# Mutating a helical minibinder against a DUF3617 family protein

A cysteine at the very end of the chain was the most distinctive residue of the site examined on the target, a DUF3617 family protein from the Telluria group. The site combined strands bearing tyrosines with loops rich in small and charged residues. All structures and binding effects were computed, not measured, and may be mistaken.

Target sequence: MRHITKGFLAGALIFGFAFAAPQNTWDGTYSAFSGYFLLYSNDLAEKAPPTKADRRASFAVQGAIAKTLFESIGPDQKDACGASTDLRIRSRGDLSCTHYKPDKKNPYTCHFGLDLKTGKSIAGSIC

Starting binder, 64 residues: VEEYIKQIEKLFRFLKQVKKQIKKTKDPEQKQLYEQEQQMVIKQLEYYQKLIKQAKAAKKKKKQ

Folding the sequences together gives this model.
Amino acid sequence: MRHITKGFLAGALIFGFAFAAPQNTWDGTYSAFSGYFLLYSNDLAEKAPPTKADRRASFAVQGAIAKTLFESIGPDQKDACGASTDLRIRSRGDLSCTHYKPDKKNPYTCHFGLDLKTGKSIAGSIC
Amino acid sequence: VEEYIKQIEKLFRFLKQVKKQIKKTKDPEQKQLYEQEQQMVIKQLEYYQKLIKQAKAAKKKKKQ
């Protein structure tokens, strides 16, 4: 009779399922993301309005995707691009991501770019 | 040393553009993006200025 109350451990397992997030299961669907883009010509340090002959895009993504991208590349760069104790930088090819610790709202940002004339990957930030 | 000076000049022009964007941008999230760029540029300027100082010190020791 007292072992029937241990059937409430099965209720605790049901509790565990109720608190478990199913978000770790990959299902092949797209997720929304947020960010900004800039169309330009020349390089980023001397950017100008885009033209027919020179049209480039810089993309800045923020939020969960930026954190995921930052965590997926590494290691942290040192003594480059203004890296410091408060500003962690990681890059891989034309992808450059930052973790700016003082920014509590959007601590992670990633940049990448496209040359829209050729479709080739280019840098999305000066660093 | 000359190549470091050229990079600093490029970064100052970029910093000027970023400061203008911060002033005119009203969207807080976009403004914050530009503020992060500003911090990165400032840090990179400090890095190149450090390299110039080190290069000039090495030149001075060679002449002695």
């Amino acid at each position: 009779m007292r072992h029937i109350t241990k059937g409430f451990l099965a209720g605790a397992l049901i509790f565990g399922f109720a608190f478990a997030a199913p978000q770790n299961t990959w299902d092949g669907t797209y997720s929304a993301f947020s960010g900004y883009f800039l169309l330009y010509s020349n390089d980023l340090a001397e950017k100008a309005p885009p033209t027919k002959a020179d049209r480039r895009a810089s993309f800045a993504v923020q939020g969960a995707i930026a954190k995921t991208l930052f965590e997926s590349i590494g290691p942290d760069q040192k003594d480059a691009c203004g890296a410091s104790t408060d500003l962690r930088i990681r890059s891989r090819g034309d992808l450059s991501c930052t973790h700016y610790k003082p920014d509590k709202k959007n601590p992670y940002t990633c940049h990448f770019g496209l040359d829209l004339k050729t479709g080739k990957s280019i840098a999305g930030s000066i660093c | 040393v000359e190549e470091y000076i050229k990079q600093i000049e490029k970064l100052f022009r970029f910093l000027k553009q970023v400061k203008k964007q911060i002033k005119k941008t009203k969207d807080p999230e976009q403004k914050q993006l530009y503020e992060q760029e500003q911090q990165m540029v400032i840090k990179q300027l400090e890095y190149y200025q450090k390299l110039i100082k080190q290069a000039k010190a090495a030149k001075k020791k060679k002449k002695q």

Each step mutated the binder and compared the result with the baseline, the best design up to that point.

## Step 1: K10R and F14Y

K10R and F14Y altered the binder's first helix, where the original residues had no assignable contacts because the starting design could not be placed reliably on the target. Our model estimated that the pair left binding about the same. The placement remained uncertain, and neither mutation was kept.

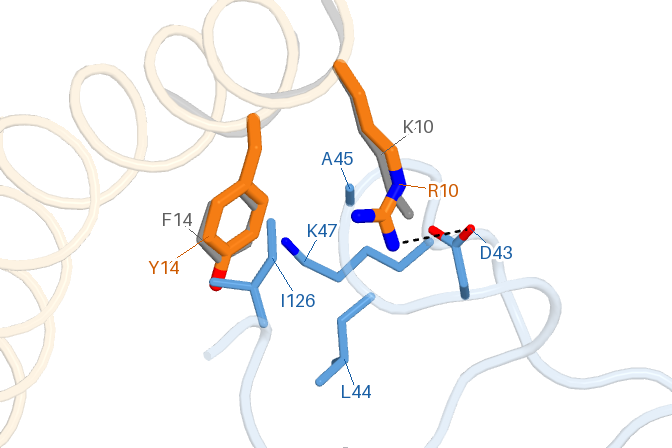
K10R and F14Y are shown with target D43, A45 and I126, with old side chains in gray, new ones in orange and target residues in blue. Dashes in these pictures mark polar contacts in a single prediction; a bond that most other predictions lack is treated as absent in the text.

## Step 2: Q36K

Q36K added a positive charge to the second helix, replacing a glutamine with no known partners. With this mutation adopted, the target was predicted to be held about equally tightly. There was still no dependable binding geometry to interpret, and the starting design remained the baseline.

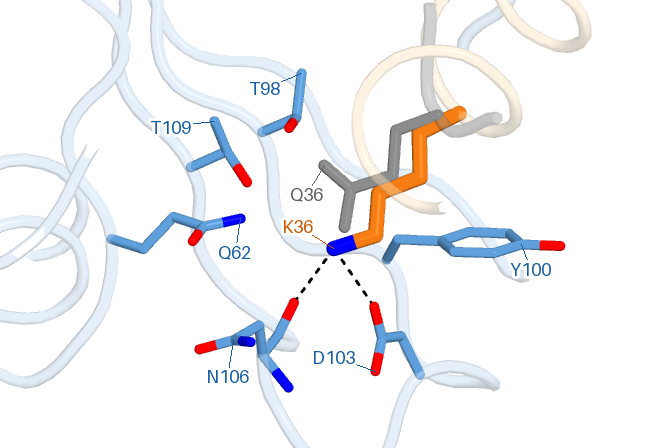
Q36K is shown with target Q62, Y100, D103 and T109.

## Step 3: L33F

L33F put an aromatic ring on the second helix, in place of a leucine whose contacts were likewise undefined. The mutated binder was predicted to bind the target far more readily. It now took up a defined position, with F33 against Y36 and A60 on the target's strands. The broad, flat ring probably supplied an anchor that leucine could not. L33F entered the baseline.

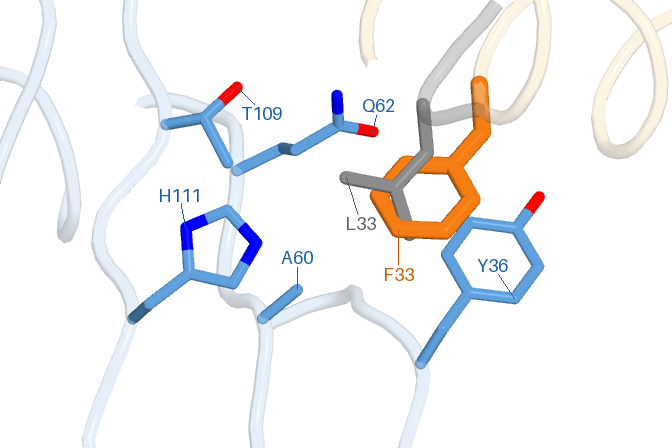
L33F is shown with target Y36, A60 and H111.

## Step 4: Q36Y and K43Q

Q36Y replaced a glutamine that hydrogen-bonded to target Q62, D103, T109 and the N106 backbone, while K43Q replaced a lysine lying against target G82 and L87. Given both, the binder was expected to bind worse.

The new tyrosine hydrogen-bonded to target T98 and rested on Y100 and T109, but the original polar network was gone. Binder Q43 kept the lysine's contacts and added a hydrogen bond to target S84. Loss of the network was a plausible cause, although the mutations were not separated. Both were discarded.

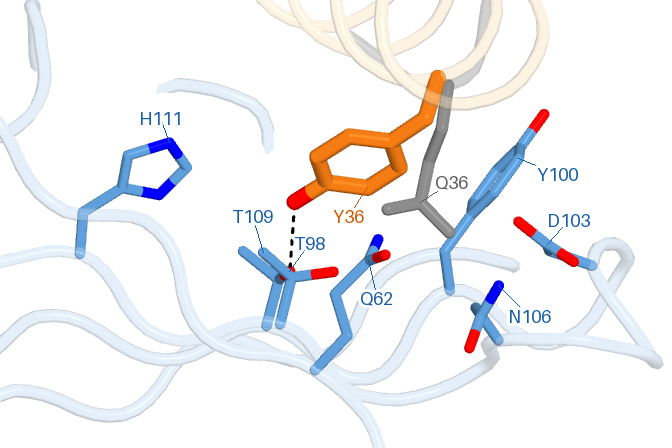
Q36Y is shown with target Q62, T98, Y100, D103 and T109.

## Step 5: F33Y and Q39I

F33Y added a hydroxyl to the ring touching target Y36 and A60, and Q39I replaced a glutamine resting on target Y100. Carrying both, the binder was essentially unchanged in predicted binding. Both positions kept their partners. Binder Y33 gained a hydrogen bond to target H111 while binder E37 lost its own, so the exchange may have been even. The baseline stood.

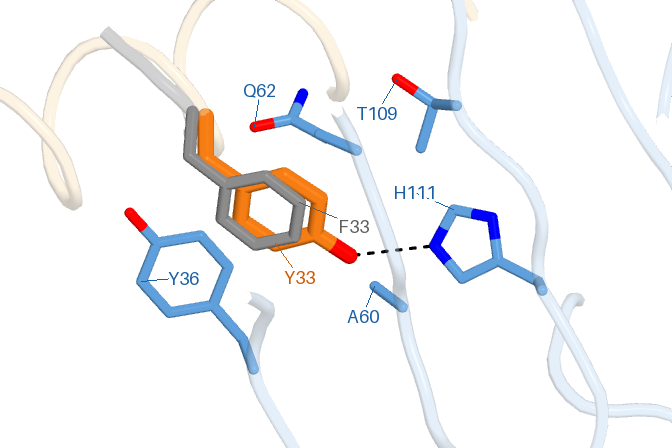
F33Y is shown with target Y36, A60 and H111.

## Step 6: Q30L and Y47W

Q30L replaced a glutamine that lay against target Y36 and bonded to it through the backbone. Y47W replaced a tyrosine that touched target A80 and C81 and hydrogen-bonded to the D79 backbone. With these swapped in, the design was modelled as a stronger binder.

Binder L30 stayed against target Y36, while W47 spread over the target loop from D79 to G82 and hydrogen-bonded to the A80 backbone. Small residues leave a loop's backbone accessible, which may have suited the larger ring, though neither mutation could be credited alone. Both joined the baseline.

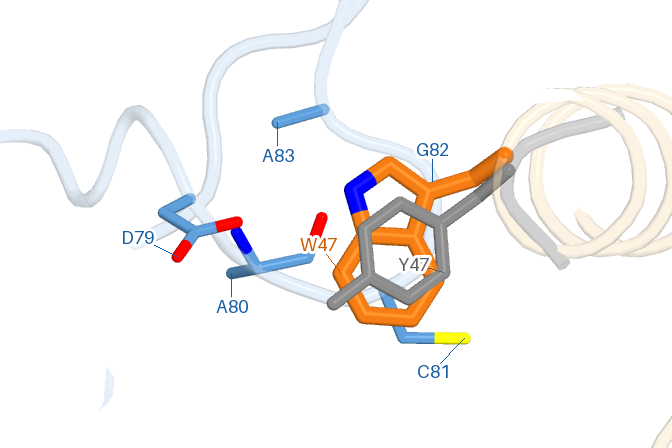
Y47W is shown with target D79, A80, C81 and G82.

## Step 7: L30E and E37D

L30E placed a charge where leucine touched target Y36, and E37D shortened a glutamate that hydrogen-bonded to target H111. Our model estimated that the pair diminished binding. Binder E30 still met target Y36, but D37 had no lasting partner, and binder E29 lost its backbone bond to that tyrosine. Aspartate was probably too short to reach the histidine, and the charge beside the ring may also have been costly. Neither was retained.

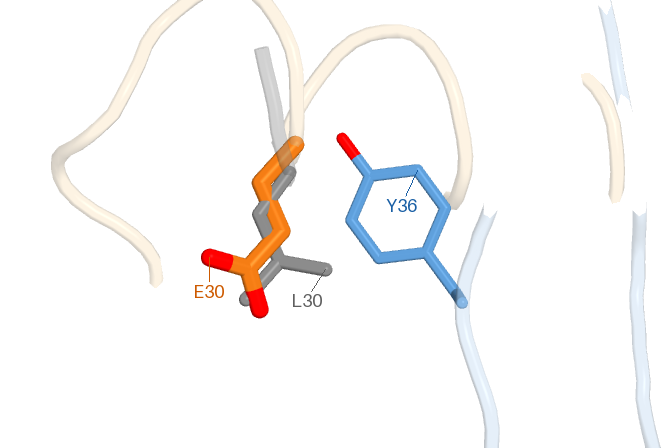
L30E is shown with target Y36.

## Step 8: K50R

K50R replaced a second-helix lysine that made no persistent contact with the target. With arginine in place, the predicted hold on the target was about the same. Binder R50 only grazed target A83, suggesting that the position lay at the margin of the interface. The mutation was not kept.

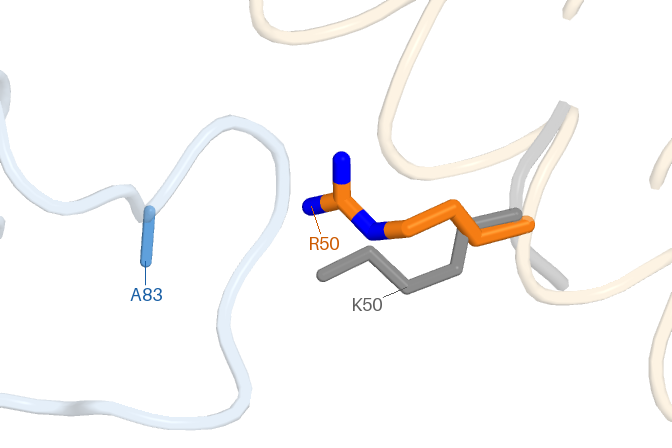
K50R is shown with target A83.

## Step 9: L30T and Q39H

L30T and Q39H changed the residues resting on target Y36 and Y100, respectively. The resulting binder was predicted to bind less readily. Both new side chains kept those partners, but binder R13 lost its packing with target E46, and binder Q17 and E29 lost hydrogen bonds to target A45 and Y36. A small shift of the whole binder was possible, as the local contacts did not explain the decline. Both mutations were dropped.

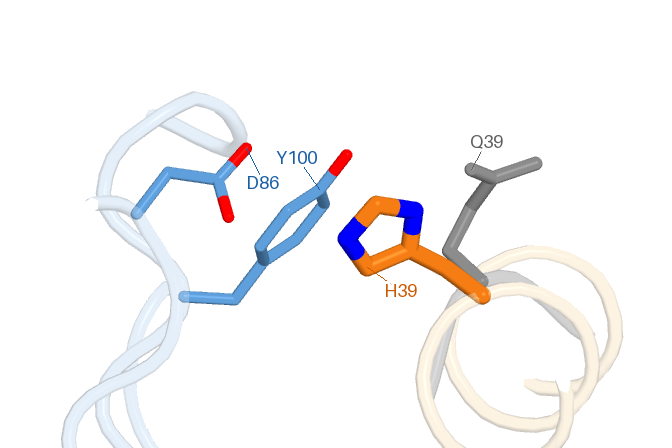
Q39H is shown with target D86 and Y100.

## Step 10: L30A and K43L

L30A trimmed the leucine beside target Y36, and K43L replaced a lysine that touched target G82 and L87 and formed a salt bridge with D86. Given the pair, the binder was expected to bind much as before. Binder A30 still touched target Y36 and bonded to it through the backbone, while L43 met target L87 and Y100. Nonpolar contact may have offset the lost salt bridge, and a large side chain at position 30 appeared dispensable. The baseline did not change.

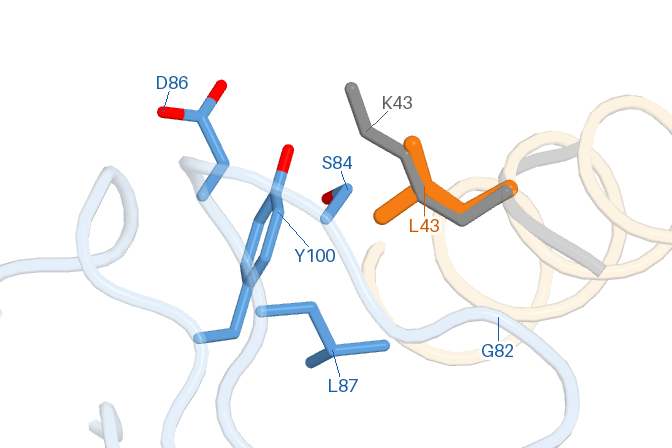
K43L is shown with target D86, L87 and Y100.

## Step 11: K10Y and Y48K

K10Y replaced a lysine touching target A45, and Y48K replaced a tyrosine lying against target C81. Carrying both, the binder was severely impaired in predicted binding. Binder Y10 kept target A45 and reached I126, whereas K48 found no stable partner, and binder W47 moved its hydrogen bond from target A80 to D79. Removing the aromatic cover from the nonpolar cysteine was the likelier cause, although it was not tested alone. Both were rejected.

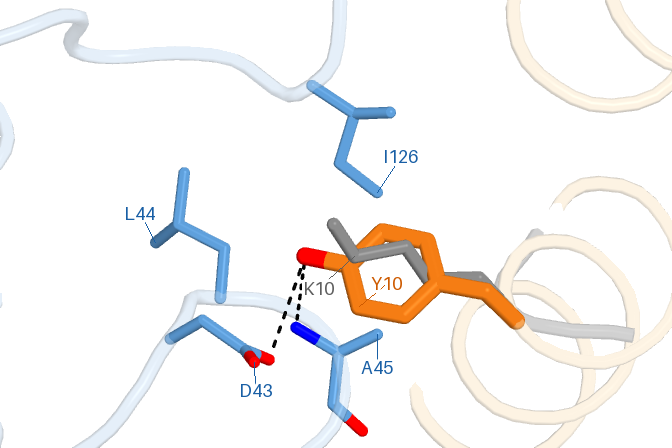
K10Y is shown with target D43, A45 and I126.

## Step 12: F14D and Q44L

F14D replaced a ring touching target I126, and Q44L replaced a glutamine lying against target C81 and C127. With these swapped in, the design was predicted to bind about as well as the baseline. Binder D14 formed a salt bridge with target K47, and L44 kept both cysteines while adding I126. Binder K10 took over from R13 in pairing with target E46. Gains and losses may have cancelled, and neither mutation was carried forward.

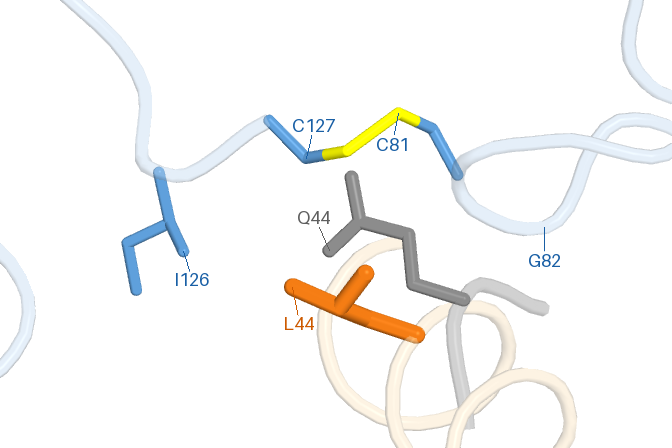
Q44L is shown with target C81, I126 and C127.

## Step 13: L11H

L11H replaced a first-helix leucine in contact with target I126. Our model estimated that it did not appreciably change binding. Binder H11 touched both I126 and C127 of the target, so this position seemed to accept a more polar side chain without benefiting from the extra contact. Leucine was retained.

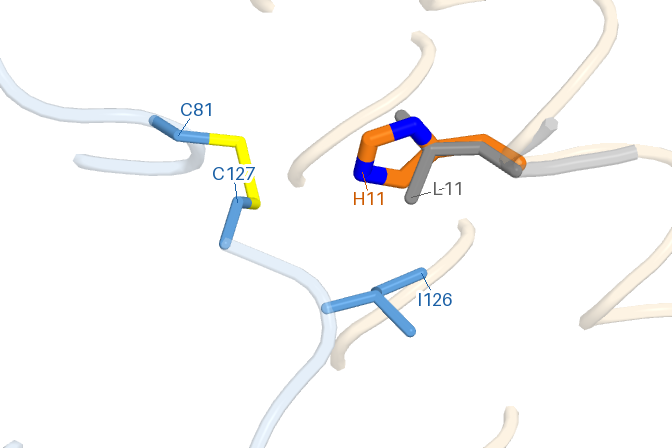
L11H is shown with target I126 and C127.

## Step 14: Q44N

Q44N removed one methylene from the glutamine against target C81 and C127. With this mutation adopted, the target was predicted to be held far more weakly. Binder N44 still touched both cysteines, but binder W47 lost its hydrogen bond to target A80, and Y48 lost contact with target C81.

Leucine, similar in length to asparagine, had been tolerated in step 12, so shortening alone was an unlikely explanation. Drawing the polar amide closer to the helix may instead have disturbed a spot that needed nonpolar surface. Q44 stayed.

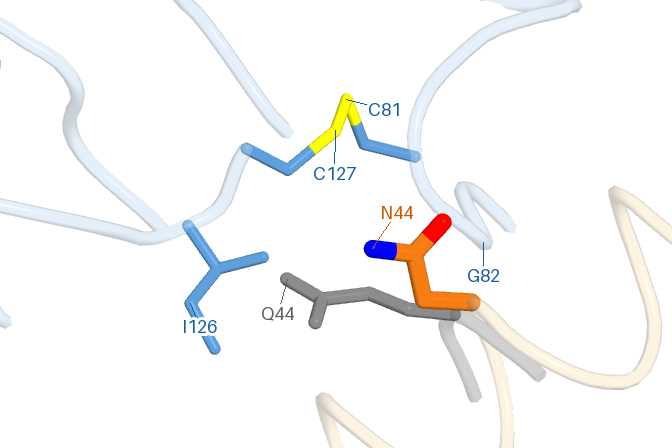
Q44N is shown with target C81, G82 and C127.

## Step 15: K10R and K43Y

K10R replaced the lysine touching target A45, and K43Y replaced the lysine that met target G82, L87 and D86. The doubly mutated binder was predicted to bind more readily.

Binder R10 formed a salt bridge with target D43, lay against A45 and I126, and hydrogen-bonded to the I126 backbone. Binder Y43 gave up the D86 salt bridge but covered target G82, S84, L87 and Y100. Arginine's branched, charged head and tyrosine's broad face could each have helped. K10R had shown no benefit in step 1, perhaps because the binder then lacked an anchor. Both entered the baseline.

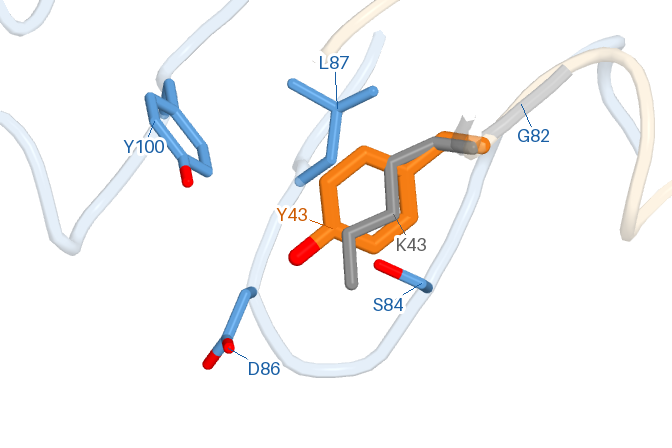
K43Y is shown with target G82, S84, L87 and Y100.

## Step 16: Q36K

Q36K was tried on the new baseline, where the glutamine hydrogen-bonded to target Q62, D103, T109 and the N106 backbone. Given the lysine, the binder was expected to bind no differently. Binder K36 preserved the bonds to target N106 and T109, formed a salt bridge with D103 and touched Y100. A flexible hydrogen-bond donor could apparently maintain most of the network, unlike the tyrosine of step 4. Q36 was kept.

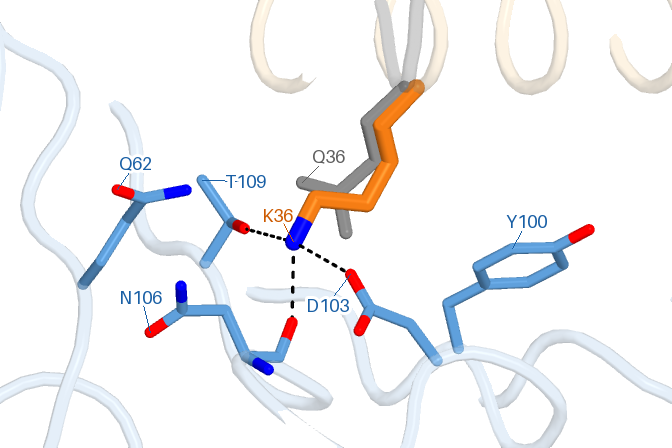
Q36K is shown with target Y100, D103, N106 and T109.

## Step 17: R13K and W47K

R13K replaced an arginine salt-bridged to target E46, and W47K replaced the tryptophan covering target A80, C81 and G82. Carrying both, the binder was greatly impaired in predicted binding. Binder K13 preserved the salt bridge. Binder K47 bonded to the target K78 backbone and touched D79 and G82, but left A80 and C81. The missing ring was the more probable cause, though it was not isolated. Both were discarded.

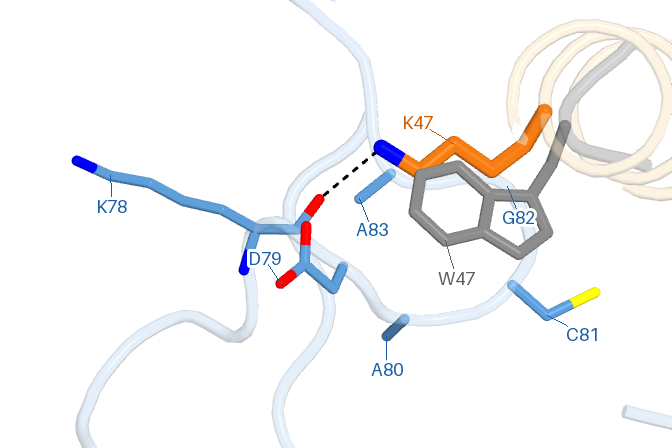
W47K is shown with target K78, D79, A80, C81 and G82.

## Step 18: F33K

F33K replaced the ring set against target Y36 and A60. With lysine swapped in, the design was modelled as a far weaker binder. Binder K33 touched only target Y36, and the hydrogen bonds from binder Q36 to target Q62 and from binder E37 to target H111 disappeared. Together with the leucine and tyrosine results, this suggested that an aromatic ring here both filled the site and positioned its neighbours. F33 remained.

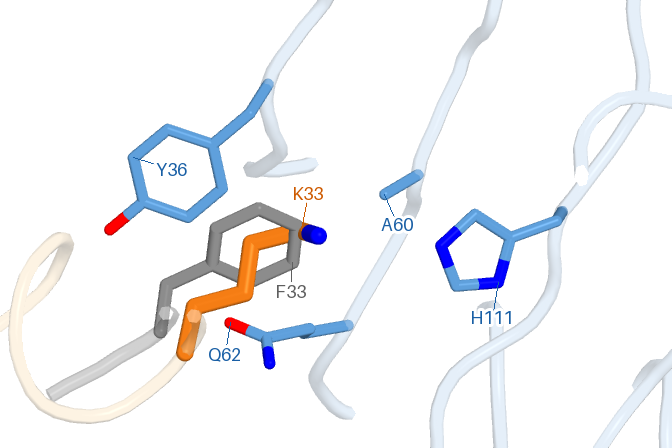
F33K is shown with target Y36, A60, Q62 and H111.

## Step 19: Q32H

Q32H replaced a glutamine that hydrogen-bonded to target K105. Our model estimated that binding was about unchanged. Binder H32 bonded to target D103 instead, while binder Q36 lost its bond to target T109. Trading partners on the same polar loop appeared to offer no net gain, and the mutation was not kept.

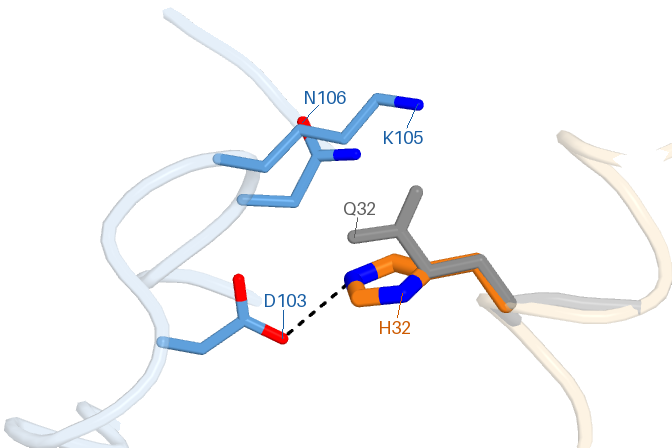
Q32H is shown with target D103 and K105.

## The resulting design

The best design was the baseline from step 15, carrying K10R, Q30L, L33F, K43Y and Y47W. It was predicted to bind far better than the start, with a confidently modelled interface.

Final sequence: VEEYIKQIERLFRFLKQVKKQIKKTKDPELKQFYEQEQQMVIYQLEWYQKLIKQAKAAKKKKKQ

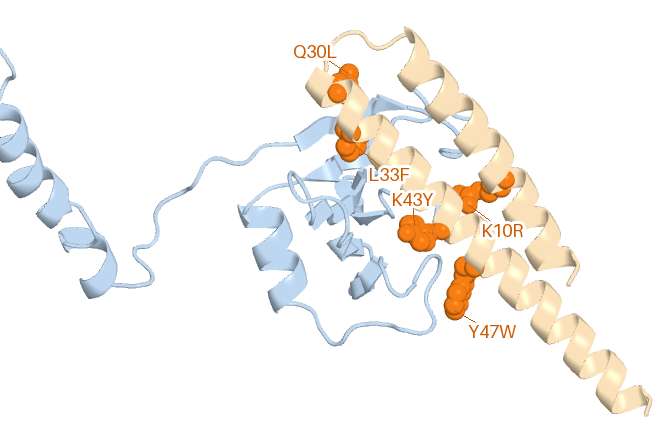
The final complex is shown with the target in pale blue, the binder in pale orange and the side chains that differ from the start as orange spheres.

## What the target favored

The predictions favored aromatic residues along the binder's second helix. The clearest case was phenylalanine or tyrosine at position 33, against target Y36 and A60. Paired mutations also supported tyrosine at 43 over target L87 and Y100, tryptophan at 47 over the target loop from A80 to G82, and tyrosine at 48 against target C81. Position 44, beside target C81 and C127, accepted glutamine or, alongside F14D, leucine.

Polar contacts were best served by long side chains: glutamine or lysine at binder position 36 for target D103, N106 and T109, glutamate at 37 for target H111, and arginines at 10 and 13 for target D43 and E46. Binder positions 11, 32 and 50 tolerated the substitutions tried.

The predictions argued most directly against lysine at 33 and asparagine at 44. With less certainty, because the mutations came in pairs, they also disfavored lysine at 47 or 48, tyrosine at 36, aspartate at 37, glutamate or threonine at 30, and histidine at 39.